Engineer: The target is a host attachment protein from Alphaproteobacteria, possibly one domain of it.

Target sequence: MSETIPHNALIVVADGAKAVLLRNTGRNGEIALREESHLSPRNLAEEGPSGSRPEDQTPRQTDEATFAKQLAQHLFTMHERQAFEALVLAADPQTLGQMRSVMHKTVEASIIRTLPKDLTNHSTQELEKVLAK

Starting binder: QEFLSEEEIEEIVEFMIEELAEDNGISDKEELLRYIEEYIRAFAGDNEEELRRLFEIAYEYIEERFENQ

The predicted pose of the binder on its target:
Amino acid sequence: MSETIPHNALIVVADGAKAVLLRNTGRNGEIALREESHLSPRNLAEEGPSGSRPEDQTPRQTDEATFAKQLAQHLFTMHERQAFEALVLAADPQTLGQMRSVMHKTVEASIIRTLPKDLTNHSTQELEKVLAK
Amino acid sequence: QEFLSEEEIEEIVEFMIEELAEDNGISDKEELLRYIEEYIRAFAGDNEEELRRLFEIAYEYIEERFENQ
Repeated sequence: MSETIPHNALIVVADGAKAVLLRNTGRNGEIALREESHLSPRNLAEEGPSGSRPEDQTPRQTDEATFAKQLAQHLFTMHERQAFEALVLAADPQTLGQMRSVMHKTVEASIIRTLPKDLTNHSTQELEKVLAK
Repeated sequence: QEFLSEEEIEEIVEFMIEELAEDNGISDKEELLRYIEEYIRAFAGDNEEELRRLFEIAYEYIEERFENQ
């Protein structure tokens, strides 16, 4: 039986090329999602506010490495900033496996549900139905 | 607090098998086994021990699924 998704949980829906980050605004077991951001390899190469990425320490590995590893690092950065306490992660099997190989333990400890499916083409309402089950 | 506990890994493998069968209209056991191999390799990468474990889980699930003859 799946754990109830708490208020302010971060919902990450990804595949090998993109991710949608949503926030659960619902309370008392209700799920009501609001999109927060859309991520791509380009976004993650420019991570942070404008002008806050002064060197290219990340980009060369992203040319050969998968988007999944960039996303795992991004989630770690968010967690270090206390941007979420609970995380739901949905991604196709390949992306999920790649994220798993590099995921930081603090982010791992925050994951309350994992779905091995590419849901990036689902509307917010469709995602609410999937997570409500 | 293990990311992808043993139970969660079993659920993921089962989910992949059912999605493959549905998405591809596969009703043959051997065909389904061939399809799942690619996905397990995508999930496990180069980890040989994980590959063996995941194939074992998949094999047992698929065998049970087709036990009725």

Analyst: All structures and binding effects here are computed, not measured.

Engineer: The first trial puts arginine in place of the binder's Phe3, isoleucine in place of Phe15, tryptophan in place of Glu19 and tryptophan in place of Phe43. On the target, Phe3 touches Arg100, Met103, Glu108 and Ile111; Phe15 meets Pro116 and Lys117; Glu19 pairs with Lys117; and Phe43 covers Pro93, Leu96 and Gly97.

Analyst: Predicted binding is weaker, with no reliable pose. So much of the interface changes that no single substitution can be blamed.

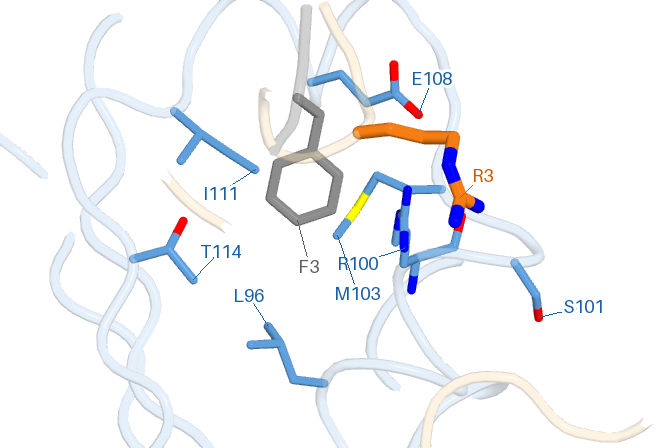
Arginine in place of Phe3, overlaid on the parent's pose near Arg100 and Ile111, with the old side chain gray, the new orange and target residues blue. In every panel, a dashed line is a polar contact in that particular model; only those that persist from model to model count as bonds in the text.

Engineer: What about asparagine in place of Phe3, phenylalanine in place of Ile12, which touches the target's Pro116, and glutamate in place of Lys29, which has no steady contact?

Analyst: The calculation disfavors it and cannot place the binder confidently. A small polar residue may fill Phe3's partly hydrophobic site poorly.

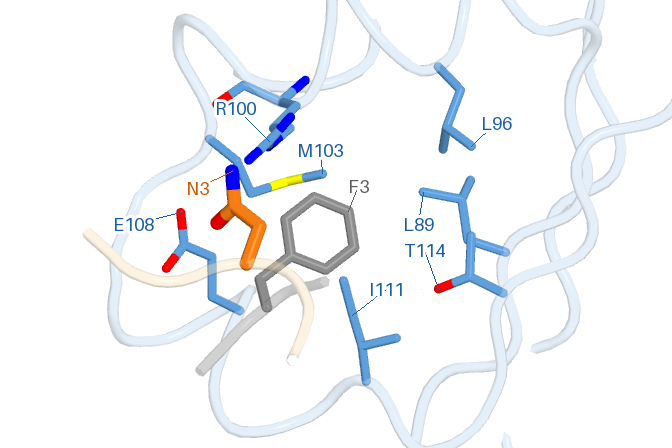
Asparagine in place of Phe3, overlaid on the parent's pose near Met103 and Ile111.

Engineer: And leucine in place of both Ile12 and Tyr39, which rest against the target's Pro116 and Pro93, respectively?

Analyst: That comes out ahead in the prediction and becomes the parent. Both leucines keep those contacts, while the binder's Phe15 gains the target's Leu115 and Met16 gains Pro116. The first helix may sit more snugly, though neither substitution is isolated.

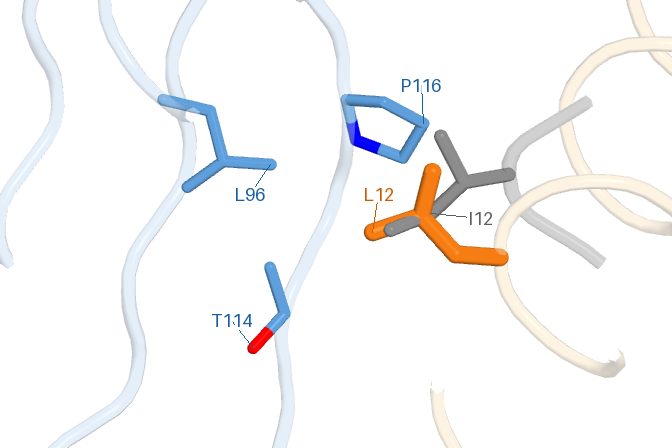
Leucine in place of Ile12, near Thr114 and Pro116.

Engineer: Next are valine in place of Glu2, methionine in place of Leu4 and leucine in place of Phe43. Glu2 has no steady partner; Leu4 and Phe43 both touch the target's Arg100.

Analyst: It scores far below the parent, without a dependable pose. Losing Phe43's broad ring is one possible cause.

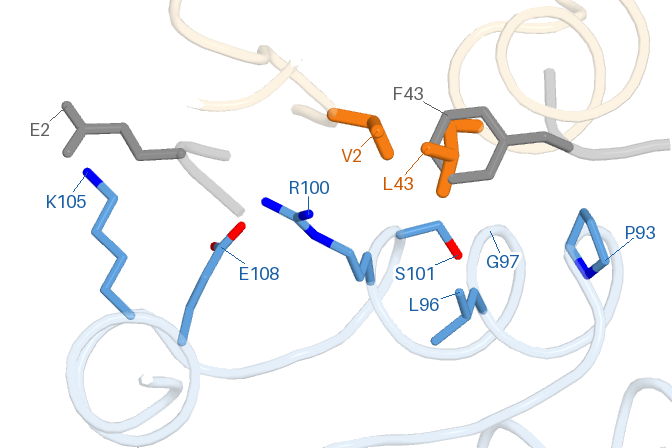
Leucine in place of Phe43 and valine in place of Glu2, with Leu96, Arg100 and Glu108.

Engineer: Take threonine in place of Glu2, serine in place of Leu4, methionine in place of Ala42 and aspartate in place of Glu50. Ala42 touches the target's Gln94, and Glu50 forms a salt bridge with Arg100.

Analyst: Predicted binding is much weaker, and the pose uncertain. Methionine might crowd Gln94, or the shorter aspartate might miss Arg100.

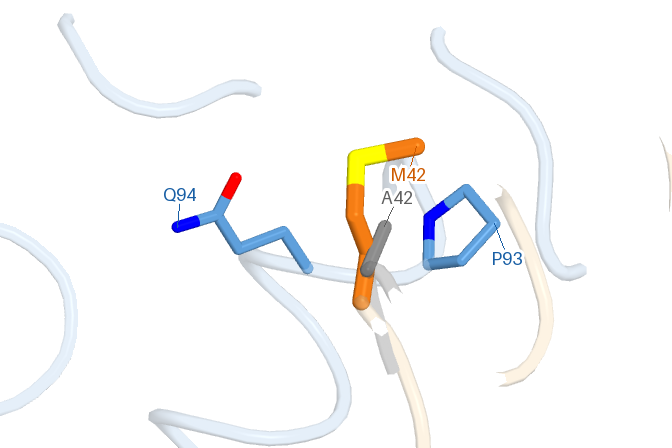
Methionine in place of Ala42, near Pro93 and Gln94.

Engineer: How about methionine in place of Gln1, arginine in place of Phe3, tyrosine in place of Asp23 and tyrosine in place of Phe43? Gln1 grazes the target's Glu108, Asp23 grazes Lys117, and both phenylalanines meet Arg100.

Analyst: This falls far behind in the prediction, with no trustworthy placement. Arg3 would bring positive charge near the target's Arg100, which could contribute.

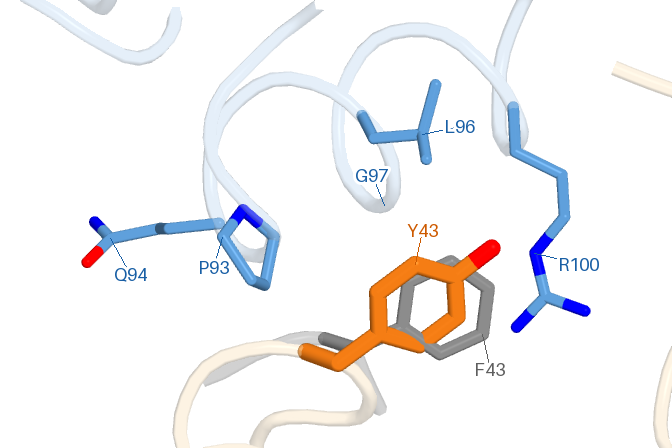
Tyrosine in place of Phe43, overlaid on the parent's pose near Leu96 and Arg100.

Engineer: Now aspartate in place of Glu19, asparagine in place of Ala42 and tryptophan in place of Glu50, whose target partners are Lys117, Gln94 and Arg100, respectively.

Analyst: The calculation strongly disfavors it and settles on no pose. Tryptophan cannot form Glu50's salt bridge, a plausible part of the cost.

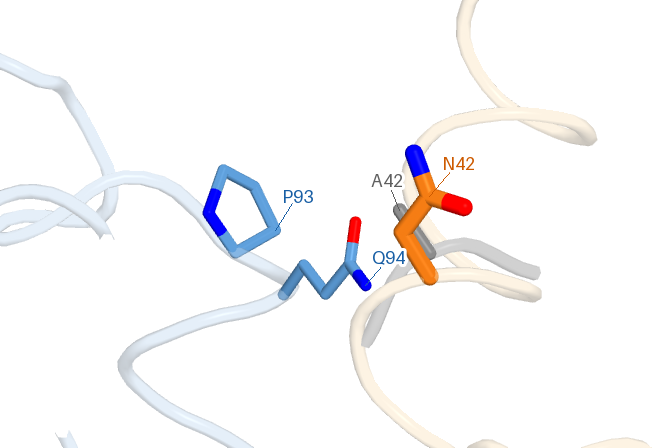
Asparagine in place of Ala42, near Pro93 and Gln94.

Engineer: Consider alanine in place of Glu2, glutamate in place of Leu39, valine in place of Ala42 and aspartate in place of Glu50. Leu39 lies against the target's Pro93, and Ala42 against Gln94.

Analyst: It scores far below the parent, with no convincing pose. Positions 42 and 50 again change together, so their effects cannot be separated.

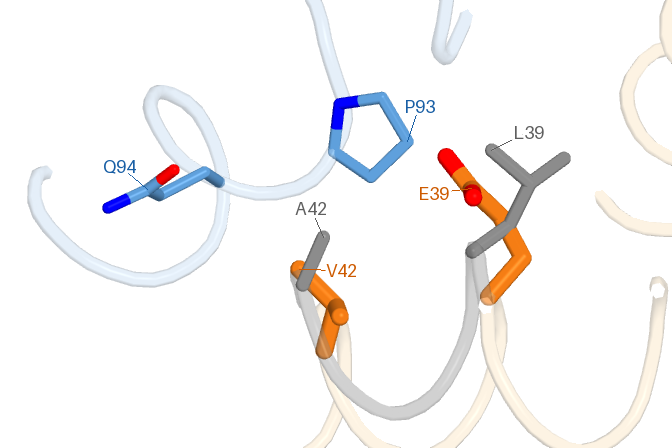
Valine in place of Ala42 and glutamate in place of Leu39, near Pro93 and Gln94.

Engineer: What of serine in place of Gln1, arginine in place of Glu2 and tyrosine in place of Leu4? Gln1 brushes the target's Glu108, and Leu4 leans on Arg100.

Analyst: Predicted binding is stronger, making this the parent. Tyr4 hydrogen-bonds to the target's Thr114, Ser1 still brushes Glu108, and Arg2 grazes Arg100. Phe3 loses Arg100, while Phe43 gains a backbone hydrogen bond to it. The new bonds may help, but credit belongs to the whole set.

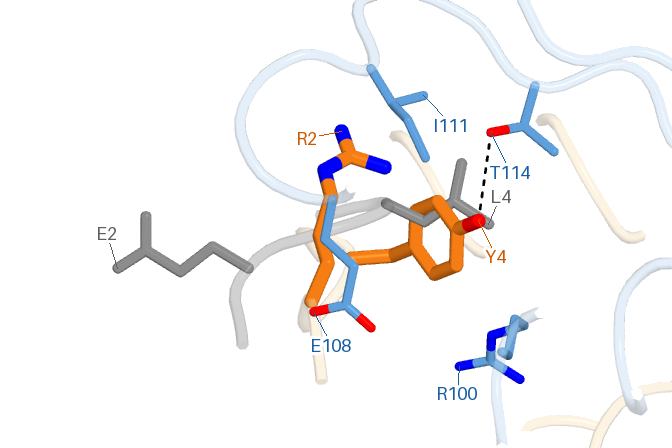
Tyrosine in place of Leu4 and arginine in place of Glu2, with the old binder overlaid on the new pose near Arg100 and Thr114.

Engineer: And just tyrosine in place of Phe15, which contacts the target's Leu115, Pro116 and Lys117?

Analyst: That is disfavored by the calculation. Tyr15 loses Lys117, and Phe43 loses its backbone hydrogen bond, although it regains Pro93 and Phe3 regains Arg100. Accommodating the hydroxyl may nudge the binder.

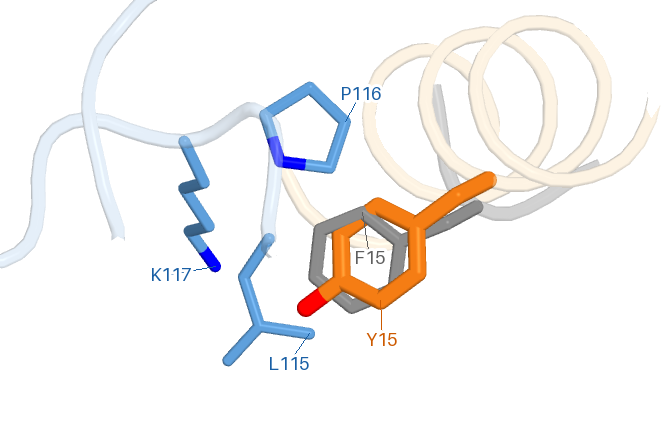
Tyrosine in place of Phe15, beside Leu115, Pro116 and Lys117.

Engineer: What about aspartate in place of Leu39, against the target's Pro93?

Analyst: It scores above the parent and replaces it. Asp39 still touches Pro93, so the contacts don't explain the gain. This position apparently needn't be hydrophobic.

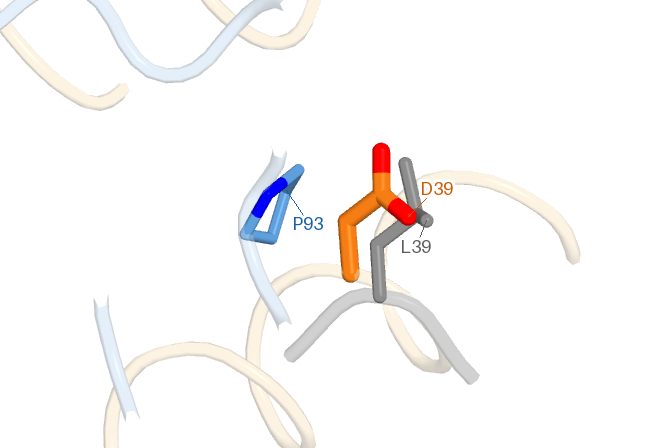
Aspartate in place of Leu39, beside Pro93.

Engineer: Next, aspartate in place of Phe15, on the target's Leu115 to Lys117, and isoleucine in place of Leu51, which has no lasting contact.

Analyst: The prediction is about level, so the parent stays. Asp15 keeps Pro116 and Lys117 but loses Leu115. Glu19's salt bridge goes, as do the links from Tyr4 and Leu12 to Thr114. Phe3 gains the target's Leu89, Arg100 and Met103, perhaps compensating.

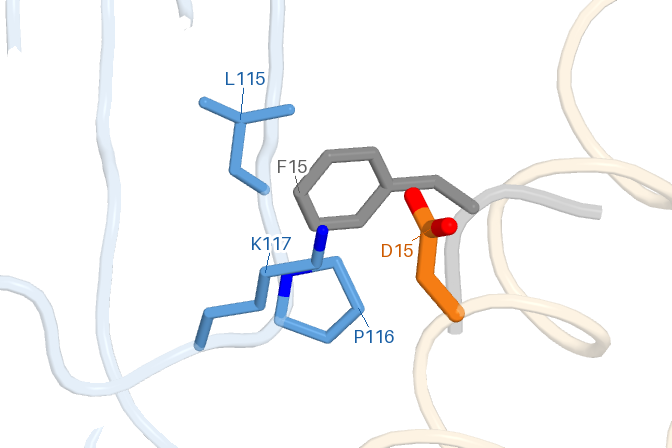
Aspartate in place of Phe15, beside Leu115, Pro116 and Lys117.

Engineer: And glutamine in place of both Ile9, without a steady partner, and Glu19, salt-bridged to the target's Lys117?

Analyst: Predicted binding is essentially unchanged, and neither is kept. Gln19 hydrogen-bonds to Lys117, which may stand in for the charge pair.

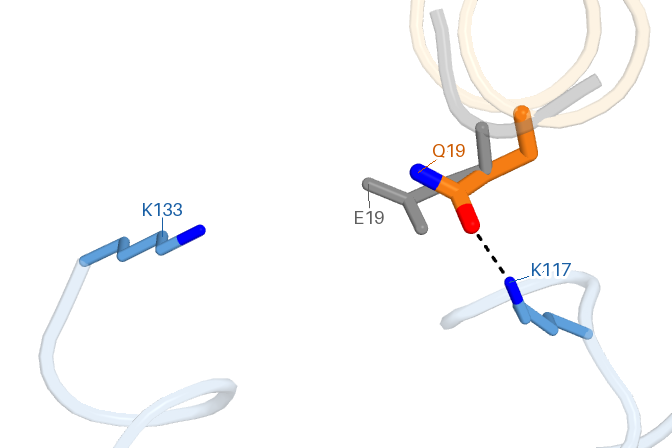
Glutamine in place of Glu19, with Lys117 and Lys133.

Engineer: Now arginine in place of Ser1, aspartate in place of Glu19, tyrosine in place of Phe43 and glycine in place of Ala44. On the target, Ser1 grazes Glu108, Glu19 pairs with Lys117, Phe43 meets Leu96 and Arg100, and Ala44 brushes Arg100.

Analyst: It comes out behind in the prediction. Arg1 gains a salt bridge with Glu108 and the other three keep their contacts, though Tyr4's hydrogen bond disappears. Glycine may loosen the helix, but the cause is unclear.

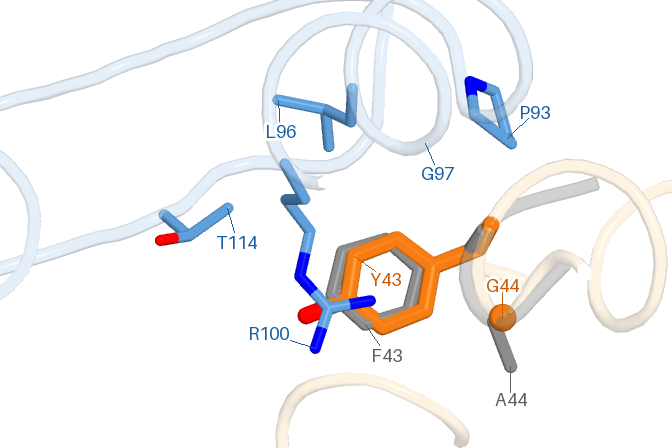
Tyrosine in place of Phe43 and glycine in place of Ala44, near Leu96 and Arg100.

Engineer: What if aspartate in place of Phe15 accompanies glutamine in place of Glu19? Both original residues touch the target's Lys117.

Analyst: Predicted binding is far weaker. The pose shifts, Asp15 holds only Pro116, and Gln19 touches Lys117 without a hydrogen bond. Asp23 loses its salt bridge to Lys117, and Tyr4 and Leu12 lose their Thr114 links, despite gains at Phe3. Each substitution was tolerated in other company; together they probably leave Lys117 too loosely held.

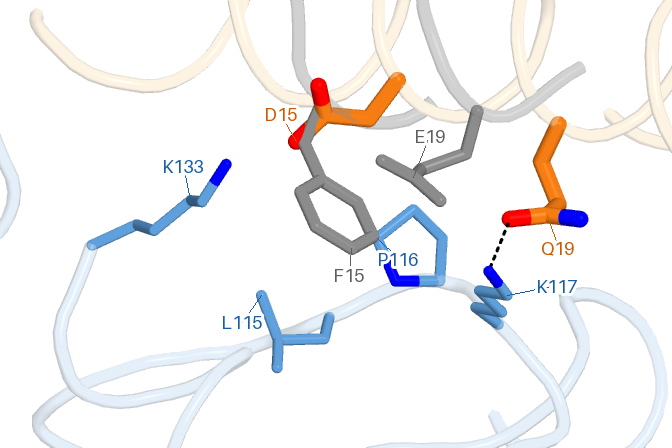
Aspartate in place of Phe15 and glutamine in place of Glu19, near Pro116 and Lys117.

Engineer: Take glutamate in place of Met16, valine in place of Phe43 and aspartate in place of Glu50. Met16 touches the target's Pro116, and the others engage Arg100.

Analyst: The calculation heavily disfavors it, leaving the pose unresolved. Lost hydrophobic packing and a shorter acid could both contribute.

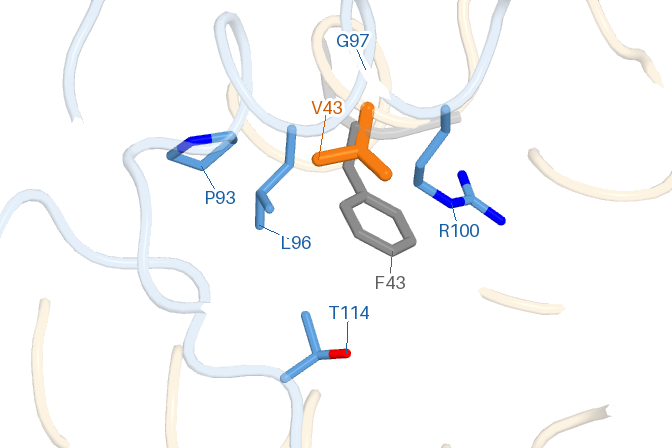
Valine in place of Phe43, overlaid on the parent's pose near Leu96 and Arg100.

Engineer: And phenylalanine in place of Tyr4, with glutamine in place of both Leu12 and Glu19? Tyr4 hydrogen-bonds to the target's Thr114, Leu12 contacts Thr114 and Pro116, and Glu19 pairs with Lys117.

Analyst: It scores far below the parent, with no credible pose. Tyr4's hydroxyl and Leu12's hydrophobic character vanish together, so either could matter.

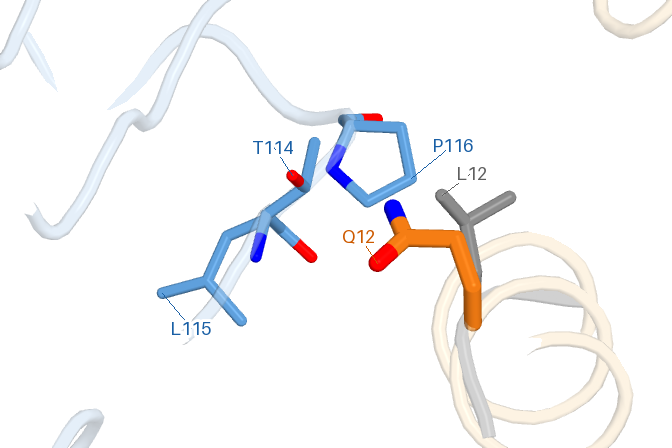
Glutamine in place of Leu12, overlaid on the parent's pose near Thr114 and Pro116.

Engineer: Consider serine in place of Glu8, threonine in place of Ser27, glutamate in place of Lys29 and valine in place of Ile62. None steadily touches the target.

Analyst: The calculation favors this set, and it becomes the parent. The new residues make no steady contact either, but Phe3 gains the target's Leu89, Arg100 and Met103, while Tyr4's hydrogen bond proves dispensable. The effect is presumably indirect; those Phe3 contacts also appeared in variants that did not improve.

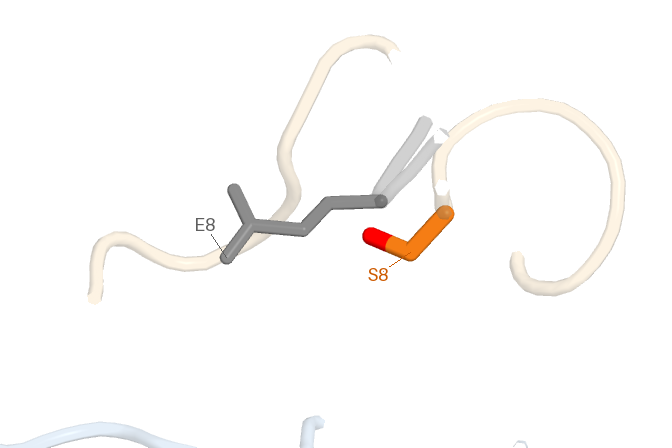
Serine in place of Glu8, with no target residue close enough to draw.

Engineer: What about only glutamine in place of Leu12, against the target's Thr114 and Pro116?

Analyst: Predicted binding is much weaker. Gln12 keeps both contacts, yet Phe3 loses the target's Leu89, Met103 and Glu108. Leucine's hydrophobic bulk probably helps seat the neighboring loop.

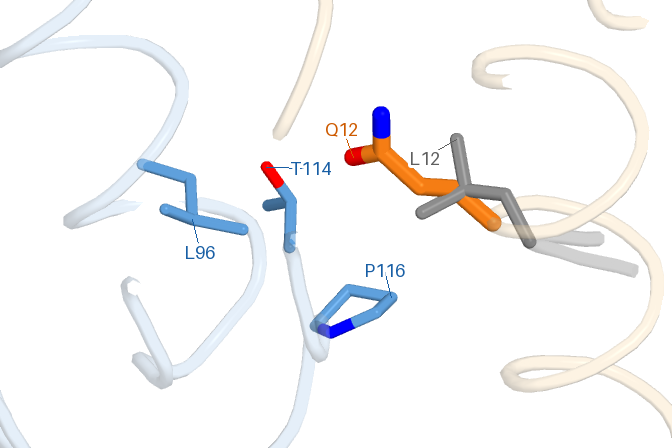
Glutamine in place of Leu12, near Leu96, Thr114 and Pro116.

Engineer: Which design is best overall?

Analyst: The parent carrying Ser8, Thr27, Glu29 and Val62, along with the earlier Ser1, Arg2, Tyr4, Leu12 and Asp39. It scores far above the start, with a confidently predicted interface.

Final binder: SRFYSEESIEELVEFMIEELAEDNGITDEEELLRYIEEDIRAFAGDNEEELRRLFEIAYEYVEERFENQ

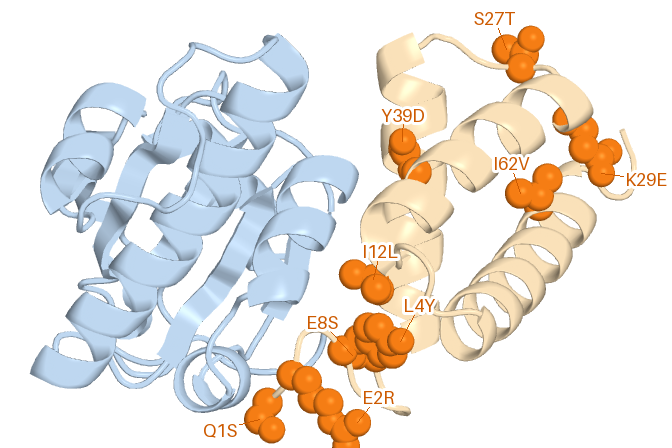
The final complex, target pale blue and binder pale orange, with side chains that differ from the start as orange spheres.

Engineer: So what does this target want from a binder?

Analyst: The predictions favor hydrophobic packing bordered by acids. The binder's Phe3 sits among the target's Leu89, Arg100, Met103, Glu108 and Ile111, and Phe43 lies on Leu96 and Arg100. Leu12, Phe15 and Met16 surround the target's Pro116. Glu19 and Asp23 pair with its Lys117, and Glu50 with its Arg100. Beside the target's Pro93, aspartate is favored over leucine at position 39, and small Ala42 meets Gln94.

The clearest things to avoid are glutamine at binder position 12, tyrosine at 15, and giving up Phe15 and Glu19 together. Every variant replacing Phe3, Ala42, Phe43 or Glu50 also falls behind in the prediction, but always alongside other substitutions, so keeping them is prudent rather than shown to be necessary.